# Swaps in an antibody Fv against a bacterial GIY-YIG domain-containing protein

The target, a bacterial GIY-YIG domain-containing protein: MFYVYVLKSKKDGGLYIGCTNDLKKRIEGHNAGKSSYTKKYIPWQLIYYEAFISKEDAYSREHALKYNAQGLRRLKERLRYTLAQVM

The starting Fv, with its heavy (HC) and light (LC) chains each numbered sequentially: VH: QVQLVQSGAEVKKPGASVKVSCKASGYTFLRHPMNWMRQAPGQGLEWMGWIIYVNGKTTYADKFQGRVTFTLDTSISTAYMELSRLRSDDTAVYYCARFPEPDPDEEEIDIWGQGTLVTVSS VL: DVVMTQSPLSLPVTLGQPASISCRSSQSLRDLTPLNALHWYLQKPGQSPQLLIYEVDNRFSGVPDRFSGSGSGTDFTLKISRVEAEDVGVYYCMQDLLGLATFGQGTKLEIK

Structure prediction before any mutation:
Amino acid sequence: MFYVYVLKSKKDGGLYIGCTNDLKKRIEGHNAGKSSYTKKYIPWQLIYYEAFISKEDAYSREHALKYNAQGLRRLKERLRYTLAQVM
Amino acid sequence: QVQLVQSGAEVKKPGASVKVSCKASGYTFLRHPMNWMRQAPGQGLEWMGWIIYVNGKTTYADKFQGRVTFTLDTSISTAYMELSRLRSDDTAVYYCARFPEPDPDEEEIDIWGQGTLVTVSS
Amino acid sequence: DVVMTQSPLSLPVTLGQPASISCRSSQSLRDLTPLNALHWYLQKPGQSPQLLIYEVDNRFSGVPDRFSGSGSGTDFTLKISRVEAEDVGVYYCMQDLLGLATFGQGTKLEIK
């Protein structure tokens, strides 16, 4: 299984999009400061993920969320209650 | 070690096309976009767009839409930029580059090719 | 489109003195992604651009600690605490929010 996931920072409310085959380990790694990109905004909360059998499908979806303004905006609209609730 | 090596300088006449290659060593196109930039003599950097292997997607900056085409040959790890209907103001150094990406599994990477001078003169 | 505006465009500096370059985006660089997608490049004469600072304030490998970045949202600053002769060149800010990159106009740093 390959997971495309979205984290929300409890520090500043920013979103992070990643892709992994081990979601629990990856989130623990982010919150343990193992990434220079995310360590400044610890703690992070998982708010959404999608699961794929194919790595290529997961990368395609990750790309659609990272590099397409409409893709991310549409996902945020789908998550409006989640984004309002998670602080 | 990741390197981007570009094809050599080209001299073209107005109305011609040019195709610049960018060979990546130690790099795969599966997940990471390849960006293209240019810089006219004495001018600033200008982003032209990118290509990614996954989905075969391209994005072109509005200024170049309809004149530029990005392609990949993954069998030889090479990206191509083709610019058509050349004009004298297309004279520039053209760069391929991988920008920094937020990815906790990888070290930060910023790699630029050495640049390819394309001169368009009548 | 995100427009990046640099100031100043020309920066003559005395050796050993501080320098500061400002970059302003036409929209917040946080709202679309969780991290500020703002980077600083130096292009020395006759060379390809080289990364100095990524994600606002992270020094790239091998970059001296006299370079620092700061800012958030729409306003960003590159500082050089003490300018050296090797710092001559053109400095660019660049945003790549959602993979749509835009460079500032560049700031030419010269030793006066």

Nothing here is measured: every structure and outcome is a computed prediction.

## 1. LC Leu32Thr

The starting design is the first template, meaning the best design so far. Its LC Leu32, in CDR-L1, grazes target Leu72. If it acquires LC Leu32Thr, which way does binding move?

Prediction: Probably nowhere, and the template stays. Threonine only brushes target Leu15 and Lys76, so one marginal contact seems to replace another.

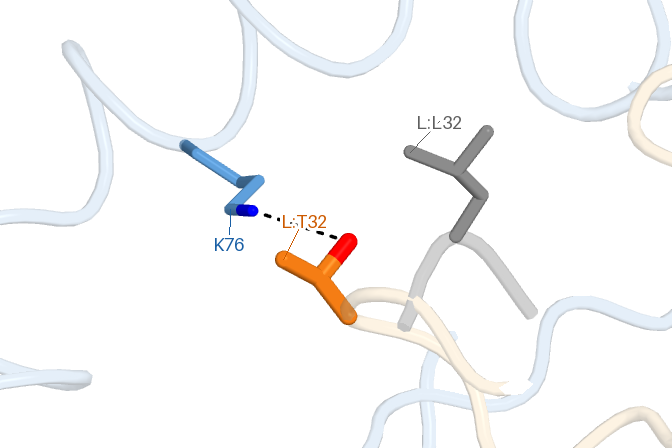
LC Leu32Thr near target Lys76, with the old binder overlaid on the new pose, the old side chain gray, the new orange and target residues blue. Only one of the repeated predictions is pictured each time, with dashes for its possible hydrogen bonds; the description keeps to bonds found in a majority of the models.

## 2. HC Arg31Met/LC Gly99Leu

HC Arg31, in CDR-H1, lies against target Tyr59 and forms a salt bridge with Glu62. LC Gly99, in CDR-L3, just reaches target Tyr67. How would a mutant differing only by these swaps compare in affinity?

Prediction: Far lower than the template. No reliable pose emerges. Methionine cannot keep the salt bridge and leucine adds bulk, so either could be responsible.

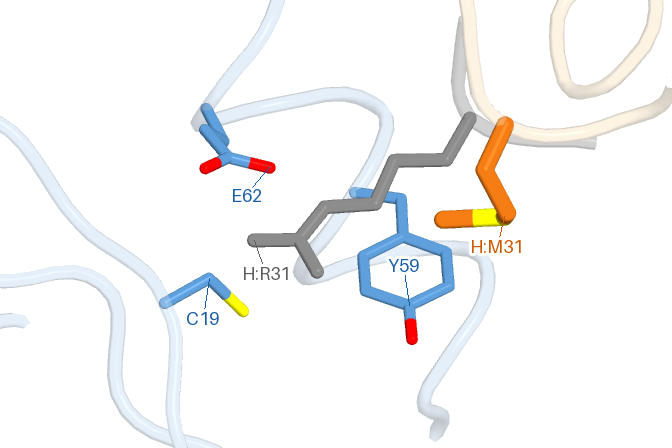
HC Arg31Met, overlaid on the earlier design's pose, with target Cys19, Tyr59 and Glu62.

## 3. HC Glu108Ile/LC Leu35Phe

HC Glu108, in CDR-H3, skims target Ser36 and Tyr37. LC Leu35, in CDR-L1, sits among target Tyr16, Tyr37 and Tyr41. What is this mutant's effect on binding?

Prediction: None. Isoleucine rests on target Tyr37, and phenylalanine adds target Thr38 and Trp44 to the three tyrosines. The extra contacts bring no evident gain, and neither swap is kept.

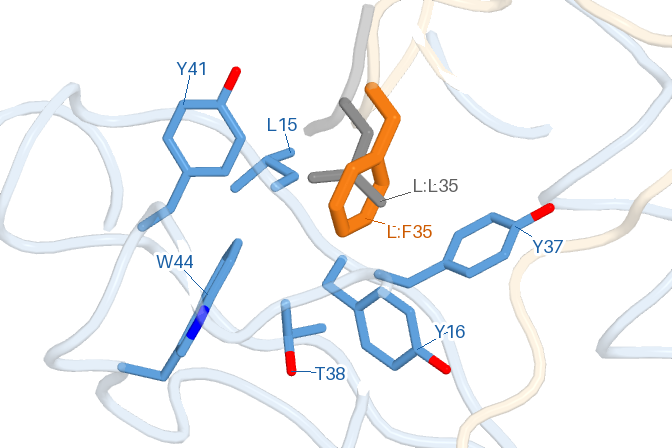
LC Leu35Phe among target Tyr16, Tyr37, Thr38, Tyr41 and Trp44.

## 4. LC Asp57Ile/Gly99Ser

LC Asp57, in CDR-L2, makes a salt bridge with target Lys40, while LC Gly99 lightly touches target Tyr67. Does binding rise after these swaps?

Prediction: No, it falls. The pose is too uncertain to read contacts from. Losing the charge partner of target Lys40 is a plausible cause, but the loop may also need glycine's flexibility.

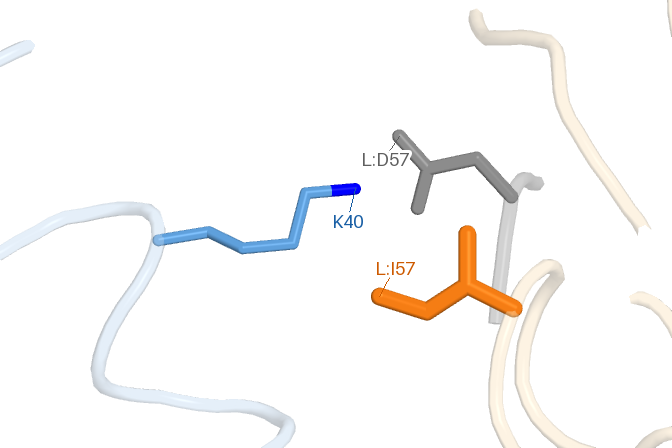
LC Asp57Ile beside target Lys40.

## 5. HC Ile52Val/Glu108Ile

HC Ile52, in CDR-H2, leans on target His63, and HC Glu108 is at the edge of target Ser36 and Tyr37. If the template takes both swaps, where does binding go?

Prediction: It most likely stays flat. Valine still reaches target His63, suggesting the lost carbon matters little. The new isoleucine again meets target Tyr37 without apparent benefit.

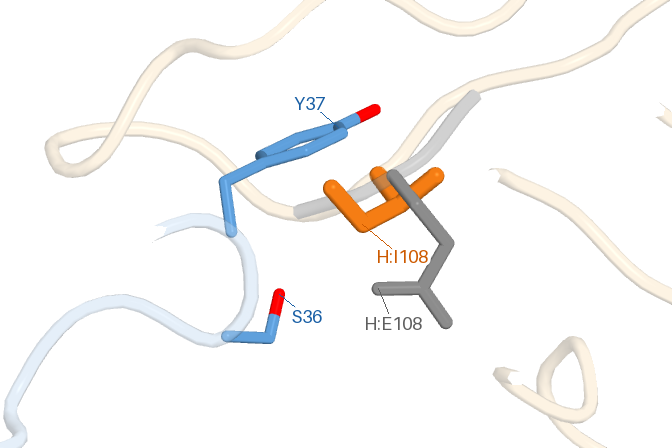
HC Glu108Ile beside target Ser36 and Tyr37.

## 6. HC Leu30Ile/Pro102Asp

HC Leu30, in CDR-H1, contacts target Tyr59. HC Pro102, in CDR-H3, rests on target Tyr37, and its backbone hydrogen-bonds to target Tyr16 and Lys66. Imagine both swapped: how does affinity compare?

Prediction: Roughly unchanged. Both residues keep their tyrosine packing. Aspartate loses the backbone bonds but gains a hydrogen bond to target Ser35, which may compensate.

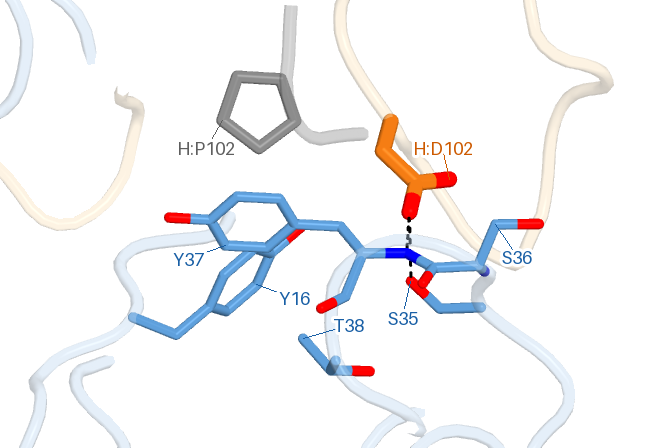
HC Pro102Asp with target Tyr16, Ser35 and Tyr37.

## 7. HC Arg31Asn

HC Arg31 pairs with target Glu62 and lies along Tyr59. What verdict describes the binding consequence of asparagine here?

Prediction: Decline. The mutant has no dependable pose, but this lone swap ties the loss to HC position 31. A short, neutral amide probably cannot replace arginine's reach and positive charge.

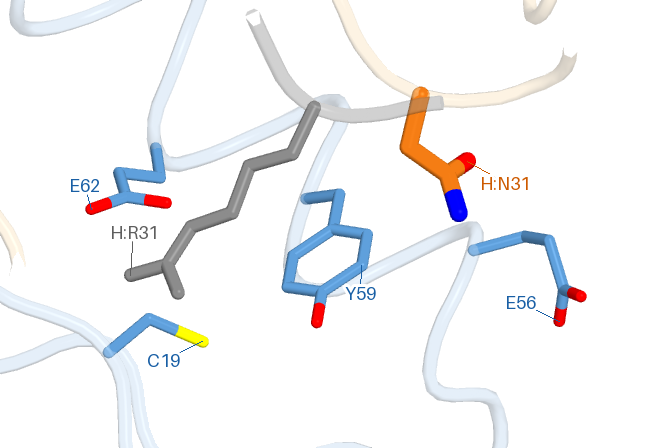
HC Arg31Asn with target Cys19, Glu56, Tyr59 and Glu62.

## 8. HC Ile52Tyr

HC Ile52 sits against target His63. Does binding rise with tyrosine in its place?

Prediction: No, it stays flat. Tyrosine keeps that contact and hydrogen-bonds to the backbone of target Tyr59. The ring fits, but the bond may only repay the cost of taking its hydroxyl out of water.

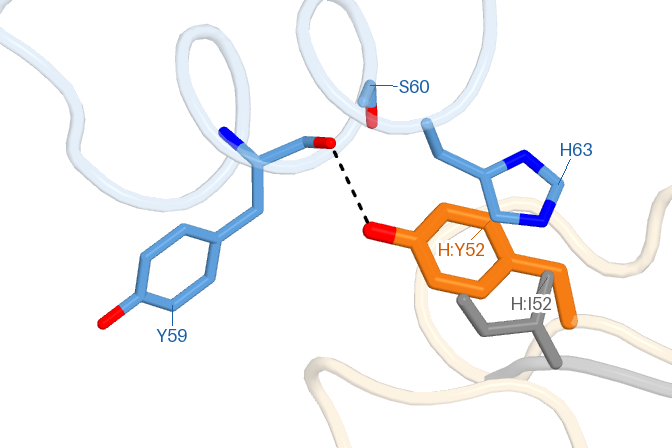
HC Ile52Tyr with target Tyr59, Ser60 and His63.

## 9. LC Leu32Tyr/Leu35Phe

LC Leu32 hardly reaches target Leu72, while LC Leu35 nestles against target Tyr16, Tyr37 and Tyr41. If both become aromatic, which way does binding move?

Prediction: Upward, most likely, and this mutant becomes the template. Tyrosine packs against target Leu15, Ile17 and Leu72 and makes a backbone-to-backbone hydrogen bond with Leu15. Phenylalanine keeps the target's tyrosines and adds Thr38.

Since LC Leu35Phe brings no gain in mutant 3, tyrosine covering a hydrophobic patch is the likelier cause, though the swaps may cooperate.

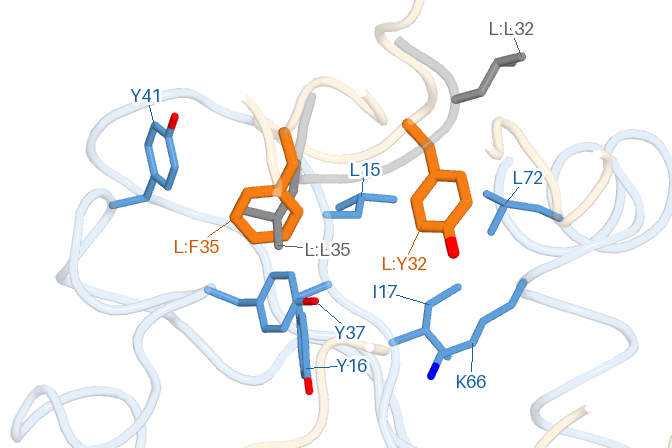
LC Leu32Tyr/Leu35Phe with target Leu15, Tyr16, Ile17, Tyr37, Tyr41 and Leu72.

## 10. LC Tyr32Thr

LC Tyr32 now covers target Leu15, Ile17 and Leu72 and bonds to the Leu15 backbone. How would a version differing only by threonine here compare in affinity?

Prediction: Lower than the template, so tyrosine stays. The backbone bond survives, but the packing disappears. This suggests that the ring supplies coverage that neither threonine nor the original leucine achieves.

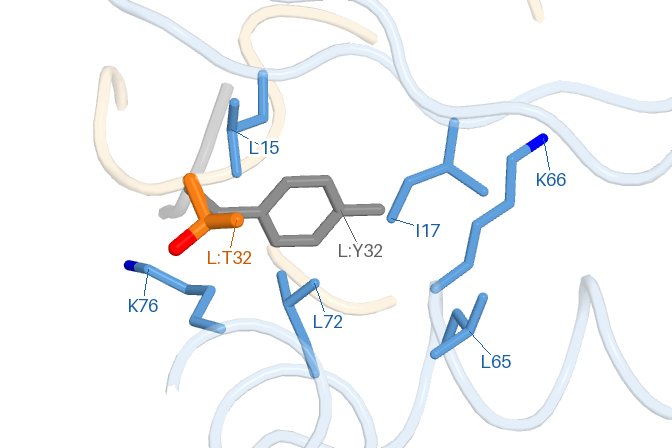
LC Tyr32Thr with target Leu15, Ile17 and Leu72.

## 11. HC Ile52Phe/Pro104Glu

HC Ile52 touches target His63, and HC Pro104, in CDR-H3, lies against target Arg26, His30 and Ser35. What do these swaps mean for binding?

Prediction: Improvement. Both join the template. Phenylalanine spans target Tyr59 and His63, while glutamate stays against target Arg26 and His30 and forms a salt bridge with the arginine.

Valine and tyrosine at HC 52 make little difference in earlier mutants, which hints that the charge pair matters more, but neither swap is tested alone.

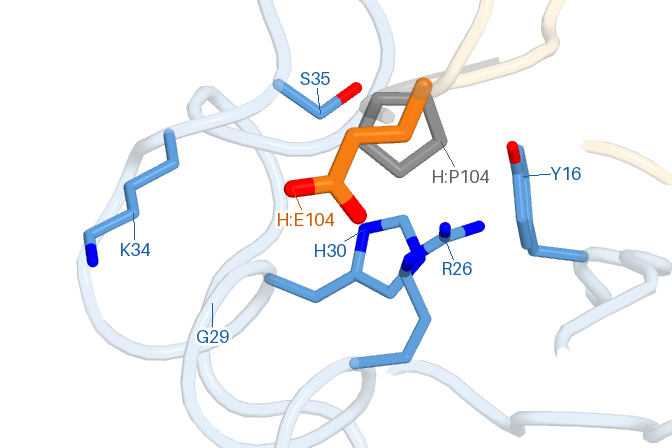
HC Pro104Glu with target Tyr16, Arg26, His30 and Ser35.

## 12. HC Leu30Ile/Ile109Glu

HC Leu30 rests on target Tyr59, and HC Ile109, in CDR-H3, has no consistent target contact. Does binding rise in this mutant?

Prediction: No, it falls. The contacts do not explain why: isoleucine keeps target Tyr59, and glutamate finds no steady partner. Because mutant 6 tolerates HC Leu30Ile, the new charge may be unsettling the antibody's own loop.

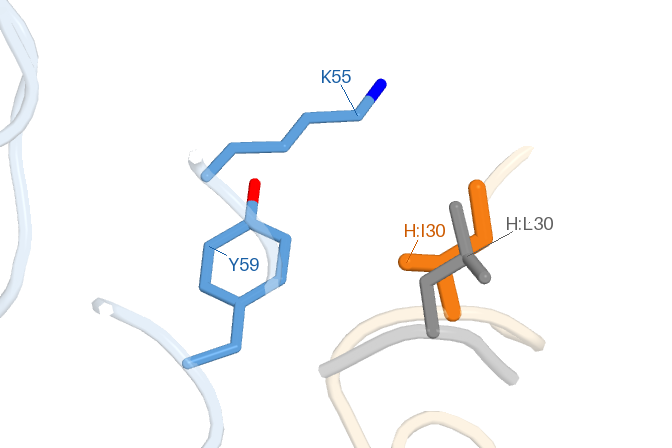
HC Leu30Ile with target Lys55 and Tyr59.

## 13. HC Pro102Phe/Asp105Tyr

In CDR-H3, HC Pro102 touches target Tyr37 and bonds through its backbone to target Tyr16, while HC Asp105 pairs with target Arg26. If the template acquires both swaps, where does binding head?

Prediction: Downward, most likely. Phenylalanine keeps target Tyr37 but loses the backbone bond, and tyrosine trades the salt bridge for packing and a hydrogen bond with target Thr20. HC Asp103 also ends up near target Glu62, a like charge. Poorer charge matching may explain the drop.

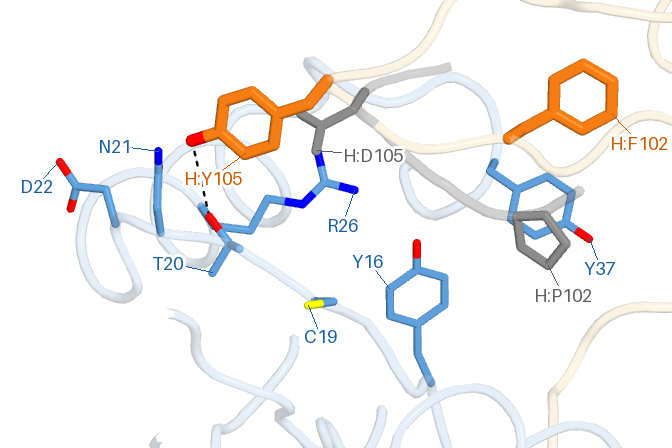
HC Pro102Phe/Asp105Tyr with target Tyr16, Thr20, Arg26 and Tyr37.

## 14. HC Arg31Ile/Pro102Ile

HC Arg31 engages target Tyr59, Glu62 and now the Cys19 backbone, though it lies near the target's positive Arg26 and Lys66. HC Pro102 contacts target Tyr16 and Tyr37. Picture isoleucine at both positions: how does affinity compare?

Prediction: Far lower than the template. Packing against target Tyr59 and Tyr37 persists, but both positions lose their polar bonds. Mutant 7 makes arginine's removal the main suspect, although the proline swap may contribute.

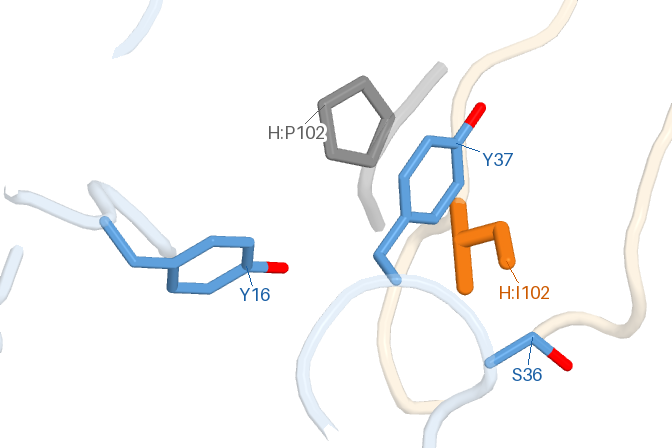
HC Pro102Ile with target Tyr16, Ser36 and Tyr37.

## 15. HC Glu101Leu/LC Gly99Leu

HC Glu101, in CDR-H3, hydrogen-bonds to target Tyr67 and, through its backbone, to target Tyr37. LC Gly99 grazes that same Tyr67. Which word sums up this mutant's effect on binding?

Prediction: Decline. The backbone bond remains and LC Leu99 packs against target Tyr67, but the hydrogen bond to that tyrosine is gone. HC Pro33 also leaves it, and HC Phe52 leaves target Tyr59. The lost bond, crowding by leucine, or both could be responsible.

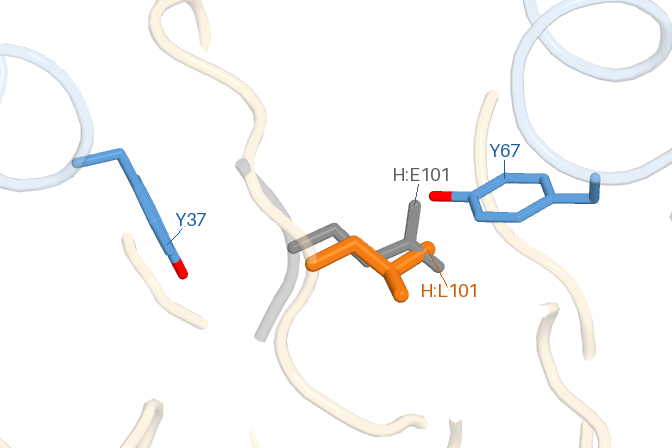
HC Glu101Leu with target Tyr37 and Tyr67.

## 16. HC Pro33Asn

HC Pro33, in CDR-H1, sits against target Tyr67. Does binding rise when it becomes asparagine?

Prediction: Yes, it rises, and the swap is kept. Asparagine gives up that packing and hydrogen-bonds to target His63. Its amide probably suits the histidine by offering a polar partner that proline's ring cannot.

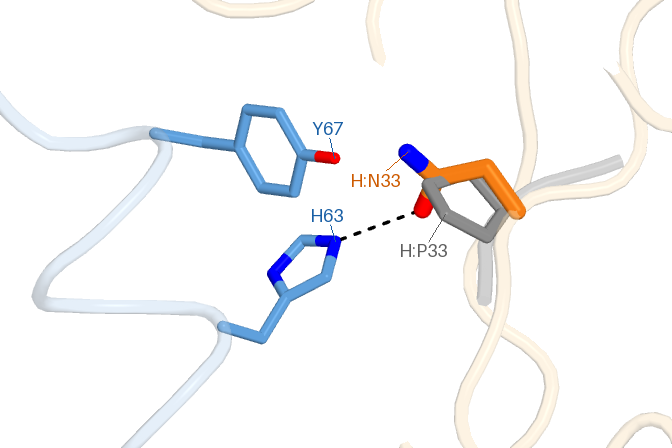
HC Pro33Asn with target His63 and Tyr67.

## The final design and what the target favors

Mutant 16 is the best overall and is predicted to bind far better than the start. It carries HC Pro33Asn/Ile52Phe/Pro104Glu and LC Leu32Tyr/Leu35Phe.

Its sequence: VH: QVQLVQSGAEVKKPGASVKVSCKASGYTFLRHNMNWMRQAPGQGLEWMGWIFYVNGKTTYADKFQGRVTFTLDTSISTAYMELSRLRSDDTAVYYCARFPEPDEDEEEIDIWGQGTLVTVSS VL: DVVMTQSPLSLPVTLGQPASISCRSSQSLRDYTPFNALHWYLQKPGQSPQLLIYEVDNRFSGVPDRFSGSGSGTDFTLKISRVEAEDVGVYYCMQDLLGLATFGQGTKLEIK

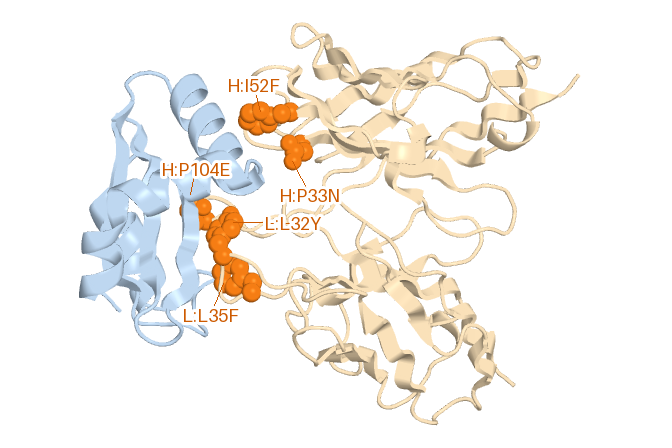
The whole final complex, with the target pale blue, the binder pale orange and side chains that differ from the start as orange spheres.

The predictions most clearly favor three residues, each tested by a single swap: arginine at HC 31 for target Glu62 and Tyr59, tyrosine at LC 32 over target Leu15, Ile17 and Leu72, and asparagine at HC 33 for target His63.

With less certainty, since the evidence comes from paired swaps, they favor acidic residues at HC 104 and 105 facing target Arg26, aspartate at LC 57 for target Lys40, and glutamate at HC 101 for target Tyr67. Phenylalanine fits at LC 35 among the target's tyrosines and at HC 52 against target His63, though aliphatic residues also pack there.

They disfavor trading those charged contacts for hydrophobic bulk. Mutants that enlarge LC Gly99, put a large hydrophobic residue at HC 102 or add a negative charge at HC 109 also fare worse, always alongside another swap. Overall, the predictions favor a binder that covers the target's hydrophobic patch while keeping its charge pairs intact.